# Side-chain edits to an antibody Fv against a KOW domain-containing protein

A site built mostly of β-strands asks a binder to satisfy exposed backbone groups while accommodating the side chains between them. On this target, a KOW domain-containing protein from Gemmatimonadota, those side chains mix acidic, basic and hydrophobic chemistry. The binder is an antibody Fv.

Target sequence, possibly one domain of the protein: MANIDDCVPGRRARVLQTGVARVAGKTGTIVEVSRTRRPPTGPLKDRVTLDVPGHGEVAFNPADVEVLPDDA

Starting Fv: VH: QVQLVQSGAEVKKPGSSVKVSCKASGGTSTAYSFNWVRQAPGQGLEWMGGINLVVGKANYAQKFQGRVTITADKSTSTAYMELSSLRSEDTAVYYCARTSTYIRPGESKEEVWGQGTTVTVSS VL: QSVLTQPPSASGTPGQRVTISCSGSSSDIDILFFNWYQQLPGTAPKLLIYDDDNRPSGVPDRFSGSKSGTSASLAISGLQSEDEADYYCAAKGIIGARWVFGGGIKLTVL

Predicted structure:
Amino acid sequence: MANIDDCVPGRRARVLQTGVARVAGKTGTIVEVSRTRRPPTGPLKDRVTLDVPGHGEVAFNPADVEVLPDDA
Amino acid sequence: QVQLVQSGAEVKKPGSSVKVSCKASGGTSTAYSFNWVRQAPGQGLEWMGGINLVVGKANYAQKFQGRVTITADKSTSTAYMELSSLRSEDTAVYYCARTSTYIRPGESKEEVWGQGTTVTVSS
Amino acid sequence: QSVLTQPPSASGTPGQRVTISCSGSSSDIDILFFNWYQQLPGTAPKLLIYDDDNRPSGVPDRFSGSKSGTSASLAISGLQSEDEADYYCAAKGIIGARWVFGGGIKLTVL
Repeated sequence: MANIDDCVPGRRARVLQTGVARVAGKTGTIVEVSRTRRPPTGPLKDRVTLDVPGHGEVAFNPADVEVLPDDA
Repeated sequence: QVQLVQSGAEVKKPGSSVKVSCKASGGTSTAYSFNWVRQAPGQGLEWMGGINLVVGKANYAQKFQGRVTITADKSTSTAYMELSSLRSEDTAVYYCARTSTYIRPGESKEEVWGQGTTVTVSS
Repeated sequence: QSVLTQPPSASGTPGQRVTISCSGSSSDIDILFFNWYQQLPGTAPKLLIYDDDNRPSGVPDRFSGSKSGTSASLAISGLQSEDEADYYCAAKGIIGARWVFGGGIKLTVL
């Protein structure tokens, strides 16, 4: 599970568990990182979009992806 | 402070192609997408496609798949849209928009639109 | 159609609160979130609301967005004569990074 602060465009990530079953377990490049407003009483709606080969851009909650290590 | 400047108006014959450019100037951010939206006279907005500059891949509306090509040149901060096999129904104002794709803490999304490029398709 | 449906027009008087609707009801697109755009006559569209309910810098807080299921609403409180414009909802799908615009609604301030 990823924290939005670890999500940077250009990083690789793995899809963990999601409502988009066709892409579970696949990897992709982070192409969009969106942070919503911080309302006084509302939850933040953070979002990470991956370019998943064969599927195009797919959006996820950060909790549904795992940011992969930079080249180790 | 970011401005998008599009190429000038064009008059085209049916069956030809048009390529519209959209140059961003100003700003220093590293992650963007460009989107192309057209508007026929007296009509609503119609999304044609866009390109994400992180991976350089374009996505297209199904209606335009096969007729539109969207590209970008990162070194000049310029996006391009080429529409082929023009018909009179393609007469419209063509807009580009650039949208930030990396929203850091405390930032809001930035989206800037170009002035529009009028393309007229007539015999 | 697999598109966003907006009523063709709406009206209000200065100072009123007006709500503009947008309905998506098709299985053709799994809607991730909505944007709202204002288009003043003879000008390019302007982003008013992104990701359902967020305002970009410079957009007054009298504009607010909300989402319920596959439908979205734009509320304009304290209506002003300069709010007379066309308003478009747009939806982004979960897969494919595809956008679709609603047909637009002409708001008249009486």

All structures and outcomes here are computed, not measured. Numbering is sequential along each chain and follows no antibody scheme.

In the starting model, CDR-H3 pairs with the backbone of target V33, and CDR-H2 covers target P9 and V31. CDR-L2 meets target R37 and K45, while CDR-L3 reaches target E32, E57 and A59. Each trial makes one edit to the best design so far and is compared with it.

## Trial 1: light-chain A97H

The light-chain A97H variant is predicted to be as good a binder as the best design so far. The CDR-L3 alanine rests against target E57, and histidine keeps that contact while adding a hydrogen bond to the same residue. The added bond brings no evident benefit, and alanine stays.

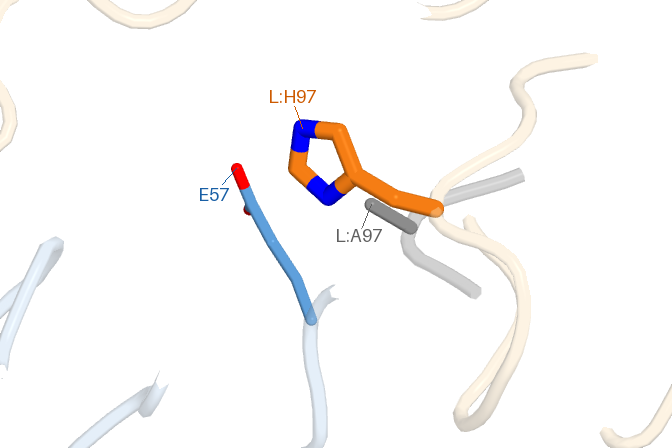
Light-chain A97H beside target E57, with the old side chain in gray, the new one in orange and the target residue in blue. Here and below, any dashes link polar atoms that lie close in one sampled model; some don't hold up in repeat predictions, and the text doesn't count them.

## Trial 2: light-chain K92R

In this binder, light-chain K92R boosts predicted binding. Both side chains form a salt bridge from CDR-L3 to target E32, and elsewhere heavy-chain I103 gains contact with target R35. Arginine's longer reach and broad guanidinium group may engage the carboxylate more favorably than lysine's amine does. The edit is carried forward.

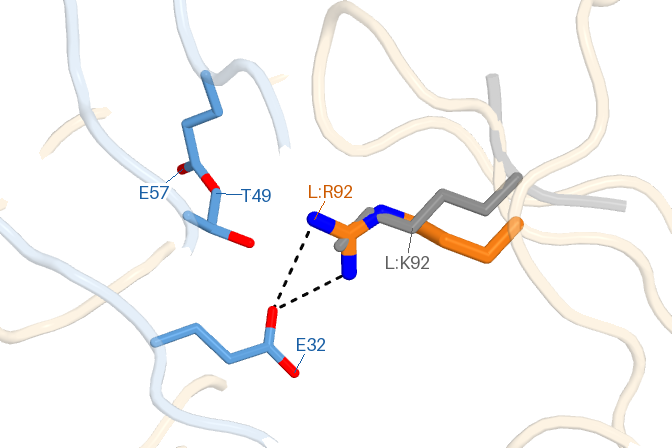
Light-chain K92R with target E32, T49 and E57.

## Trial 3: light-chain D53Q

Per the model, binding after light-chain D53Q moves neither up nor down. This CDR-L2 position trades a salt bridge with target K45 for a hydrogen bond to the backbone of target R37. Light-chain N54 loses its own bond to that backbone, and heavy-chain I103 loses its packing against target R35. Gains and losses may cancel, and aspartate is retained.

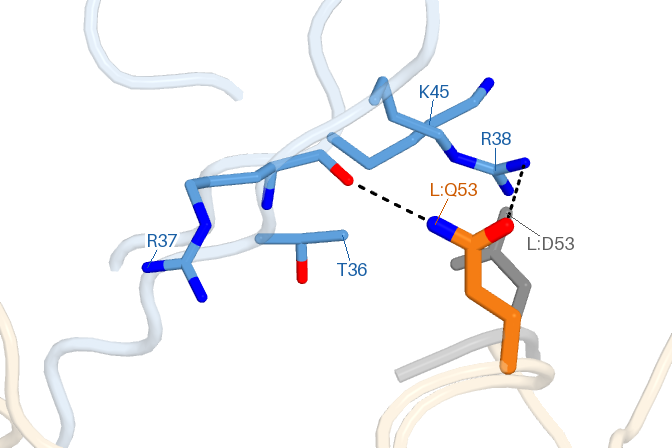
Light-chain D53Q with target T36, R37, R38 and K45.

## Trial 4: light-chain N54H

The light-chain N54H variant's predicted affinity stays about level with the best design so far. Histidine preserves asparagine's hydrogen bond from CDR-L2 to the backbone of target R37 and also lies along target T36 through P39. Heavy-chain I103 now pairs backbone to backbone with target R35 but no longer packs against it. The edit is not kept.

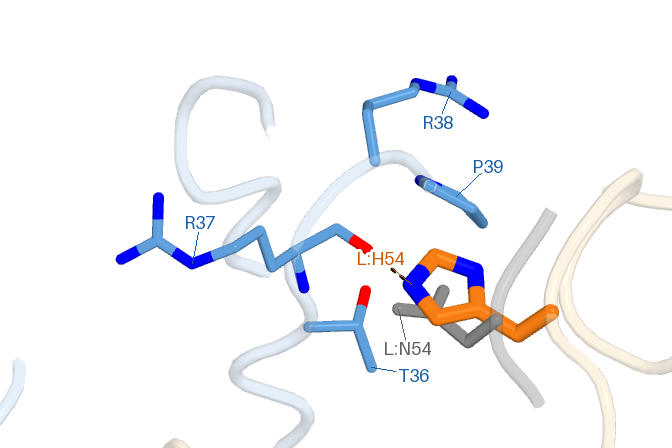
Light-chain N54H with target T36, R37, R38 and P39.

## Trial 5: heavy-chain P105D

With heavy-chain P105D in place, the binder is predicted to outperform the best design so far. The CDR-H3 proline touches target R35; aspartate does too, and adds a salt bridge to target R37. Heavy-chain I103 gives up packing on target R35 and pairs with its backbone, while light-chain D53 gains contact with target P39. The added contacts, release from proline's rigidity, or both may account for the gain. The edit is carried forward.

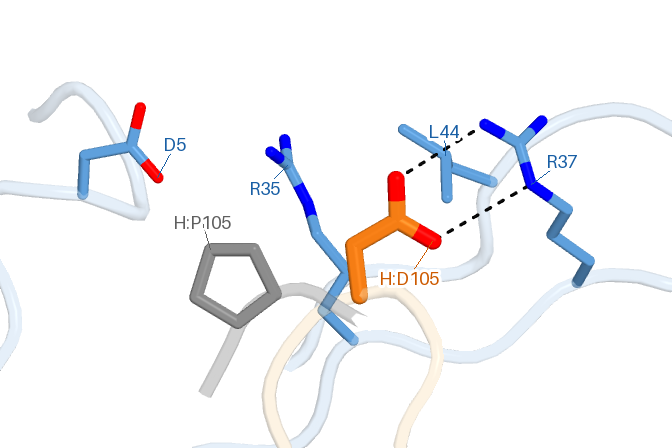
Heavy-chain P105D with target D5, R35, R37 and L44.

## Trial 6: light-chain R92Y

The light-chain R92Y variant is predicted to be a far worse binder than the best design so far. The salt bridge to target E32 disappears, and tyrosine only grazes target E57. Heavy-chain N59 also loses a hydrogen bond to target E57, and new contact between light-chain I95 and target V58 does not compensate. A neutral ring seems ill suited to this acidic patch, and arginine stays.

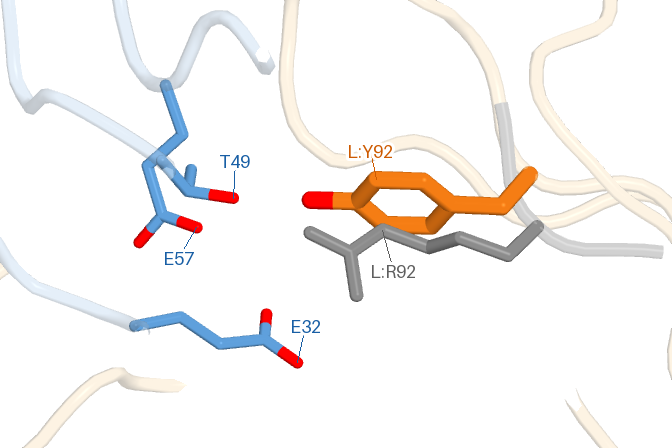
Light-chain R92Y with target E32, T49 and E57.

## Trial 7: light-chain D51Q

Light-chain D51Q does not appreciably alter predicted binding. The CDR-L2 aspartate forms a salt bridge with target R47 and a backbone hydrogen bond to target K45. Glutamine instead bonds to target S34 and T36, while light-chain R92 gains a salt bridge with target E57. One polar arrangement apparently substitutes for another, and aspartate is retained.

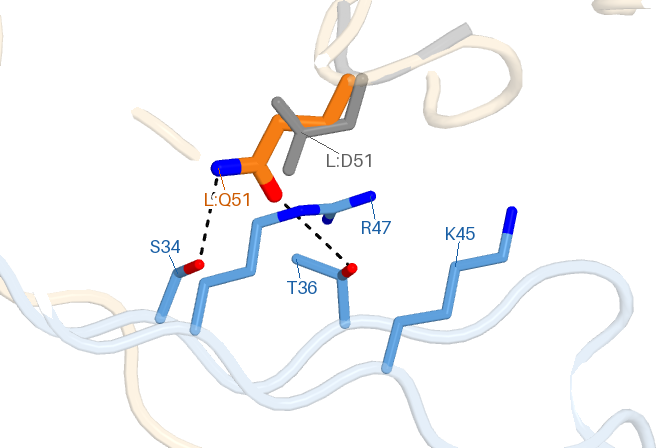
Light-chain D51Q with target S34, T36, K45 and R47.

## Trial 8: light-chain D51L

Modelled binding after light-chain D51L moves downward relative to the best design so far. Leucine lies against target T36 and R47 but gives up aspartate's polar bonds to target K45 and R47. The changes elsewhere match those seen with glutamine, which suggests that the cost comes from placing a nonpolar side chain among groups that need hydrogen-bond partners. The edit is dropped.

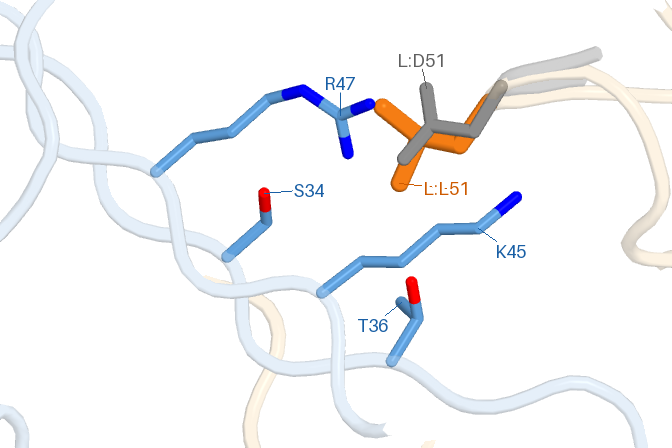
Light-chain D51L with target S34, T36, K45 and R47.

## Trial 9: light-chain R92K

The light-chain R92K variant's computed affinity sinks below that of the best design so far. The restored lysine makes only marginal contact with target E32, where arginine forms a salt bridge, and heavy-chain N59 loses its hydrogen bond to target E57. Together with trial 2, this implies that reach or shape matters in addition to positive charge. Arginine stays.

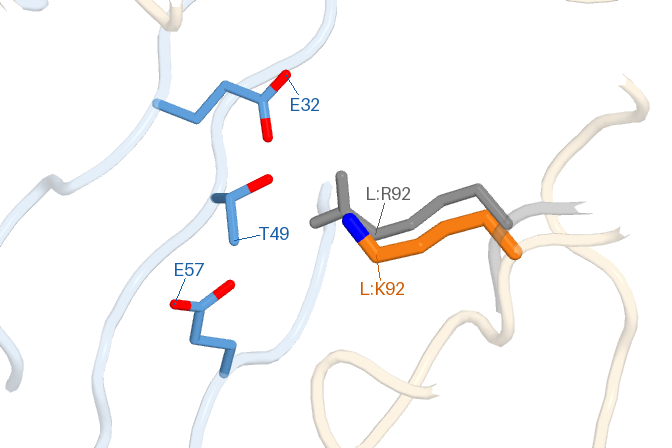
Light-chain R92K with target E32, T49 and E57.

## Trial 10: heavy-chain D105L

With heavy-chain D105L in place, the binder is expected to outperform the best design so far. Leucine forfeits the salt bridge to target R37, keeps contact with target R35 and reaches target L44. Nonpolar packing against that leucine and the aliphatic part of target R35 may be worth more than an ion pair, which is costly to desolvate. The edit is carried forward.

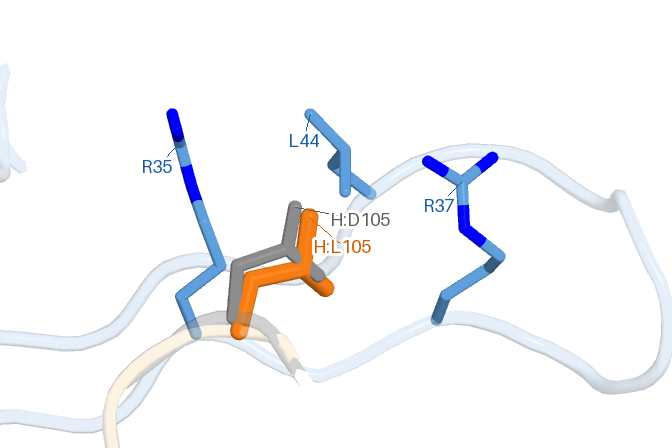
Heavy-chain D105L with target R35, R37 and L44.

## Trial 11: heavy-chain A31Y

The heavy-chain A31Y variant is modelled to bind about as well as the best design so far. Either CDR-H1 residue sits against target P9, so the ring finds no new partner. Heavy-chain T101 meanwhile loses its hydrogen bond to the backbone of target V31. Alanine is retained.

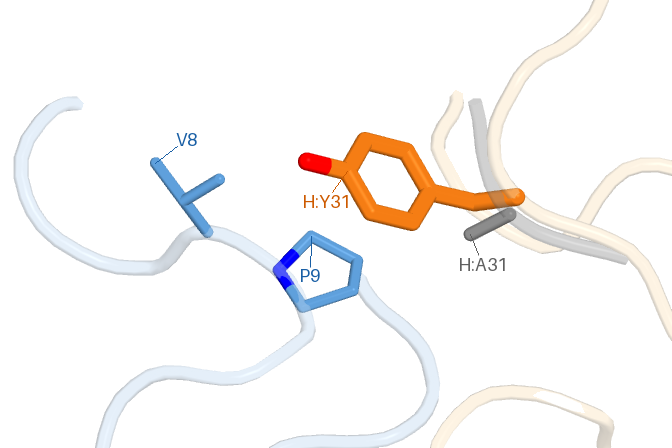
Heavy-chain A31Y with target V8 and P9.

## Trial 12: light-chain N54D

In this binder, light-chain N54D reduces predicted binding. Aspartate gains a hydrogen bond to target T36 and a salt bridge with target K45, but loses the bond to the backbone of target R37. Light-chain D53 also loses contact with target P39. Asparagine and histidine side chains can donate a hydrogen bond, whereas a carboxylate cannot, which may explain the difference. Asparagine stays.

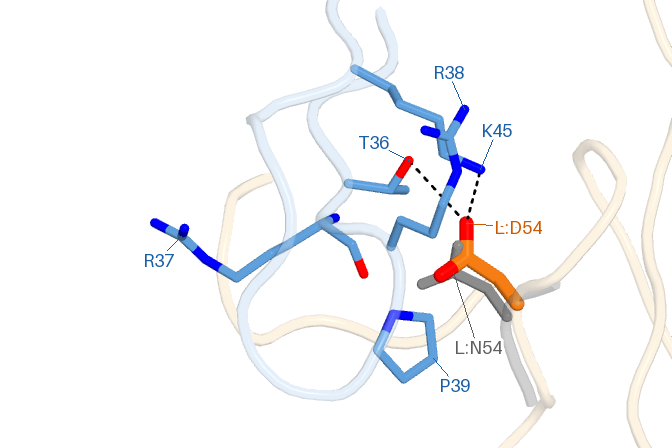
Light-chain N54D with target T36, R37, R38, P39 and K45.

## Trial 13: heavy-chain V54I

Per the model, binding after heavy-chain V54I shows no clear shift. Both CDR-H2 side chains cover target P9 and V31, so the extra carbon seems to add little. Elsewhere, light-chain D51 loses a hydrogen bond to target T36, and light-chain R55 approaches the like-charged target R38, without evident net cost. Valine is retained.

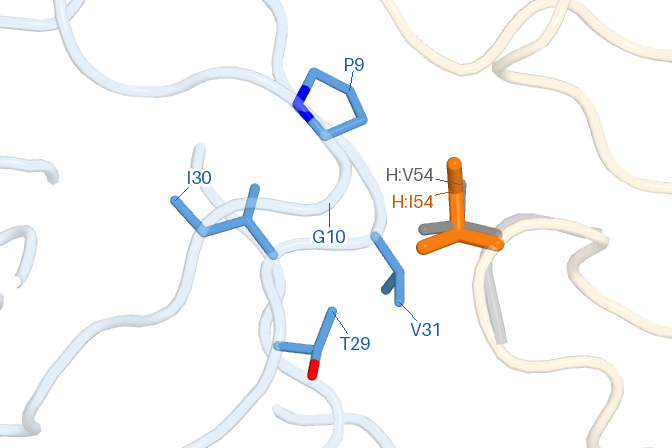
Heavy-chain V54I with target P9, G10, T29, I30 and V31.

## Trial 14: heavy-chain N52M

The heavy-chain N52M variant's expected affinity stays about level with the best design so far. Methionine keeps the CDR-H2 contact with target V31 but loses the hydrogen bond to its backbone. Heavy-chain T101 loses its bond there too, and heavy-chain A31 parts from target P9. The contacts do not explain why these losses are tolerated. Asparagine stays.

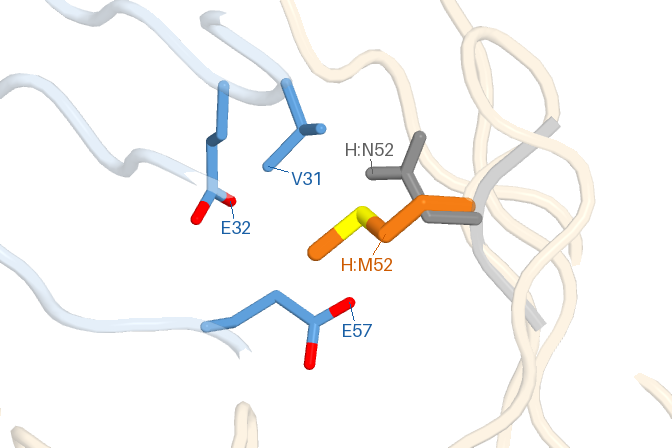
Heavy-chain N52M with target V31, E32 and E57.

## Trial 15: heavy-chain T30S

With heavy-chain T30S in place, the binder is predicted to match the best design so far. Neither residue at this CDR-H1 position touches the target consistently, so removing a methyl group presumably leaves the interface undisturbed. Threonine is retained.

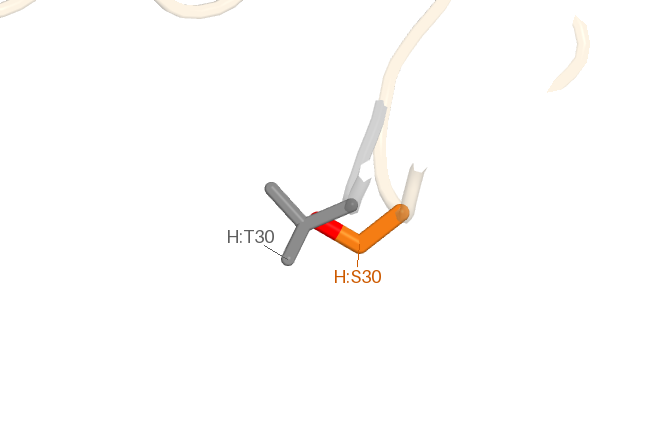
Heavy-chain T30S, with no target residue near enough to be drawn.

## Trial 16: light-chain D51Q

The light-chain D51Q variant, now in a design carrying heavy-chain L105, is predicted to be as good a binder as the best design so far. Here aspartate bonds to target T36 and K45 and forms salt bridges with target K45 and R47. Glutamine replaces these with hydrogen bonds to target S34 and R47, and heavy-chain L105 gains contact with target T36. As in trial 7, polarity appears sufficient without charge. Aspartate stays.

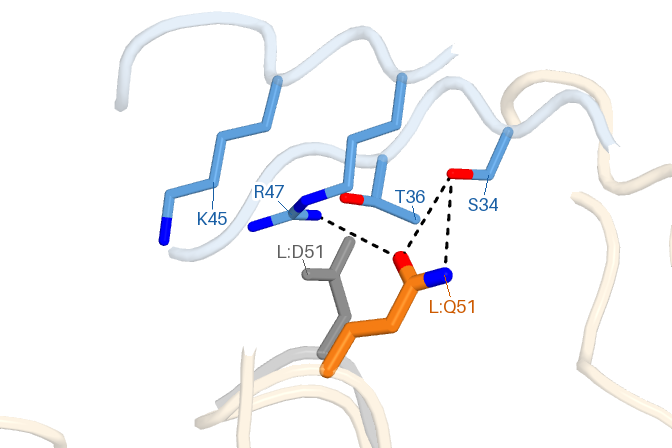
Light-chain D51Q with target S34, T36, K45 and R47.

## The resulting design

The best design overall is that of trial 10, which differs from the start by light-chain K92R and heavy-chain P105L. It is predicted to bind far better than the starting Fv, and its interface is modelled with confidence.

Final Fv: VH: QVQLVQSGAEVKKPGSSVKVSCKASGGTSTAYSFNWVRQAPGQGLEWMGGINLVVGKANYAQKFQGRVTITADKSTSTAYMELSSLRSEDTAVYYCARTSTYIRLGESKEEVWGQGTTVTVSS VL: QSVLTQPPSASGTPGQRVTISCSGSSSDIDILFFNWYQQLPGTAPKLLIYDDDNRPSGVPDRFSGSKSGTSASLAISGLQSEDEADYYCAARGIIGARWVFGGGIKLTVL

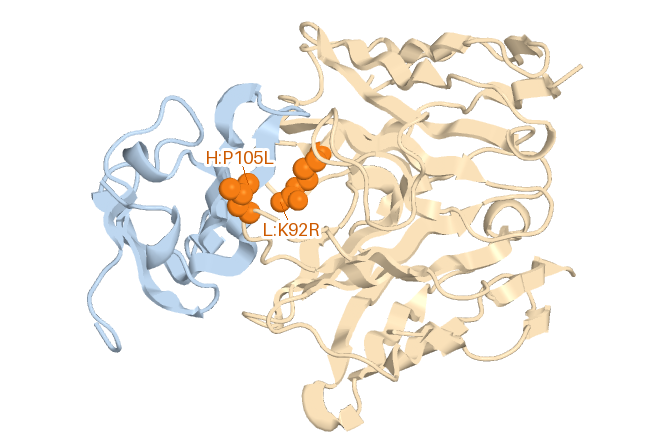
The whole final complex, with the target in pale blue, the binder in pale orange, and light-chain R92 and heavy-chain L105 as orange spheres.

## What this target wants from a binder

The predictions favor an interface built on backbone pairing, with heavy-chain T101 and I103 along target V33 and R35, and light-chain I94 and G96 along target A59 and E57. Heavy-chain V54, V55 and Y102 cover the hydrophobic patch at target P9, V31 and V33, although of these only position 54 is varied.

At light-chain 92, facing target E32, the predictions favor arginine; lysine is worse and tyrosine far worse. At heavy-chain 105, leucine reaching target R35 and L44 ranks above aspartate, which ranks above proline. In CDR-L2, they favor a polar residue, aspartate or glutamine, at light-chain 51, and a hydrogen-bond partner for the backbone of target R37, asparagine or histidine, at light-chain 54.

The predictions argue against leucine at light-chain 51 and aspartate at light-chain 54, even though the latter adds a salt bridge. Larger side chains at heavy-chain 31, 52 and 54 or light-chain 97 are tolerated but bring no predicted gain.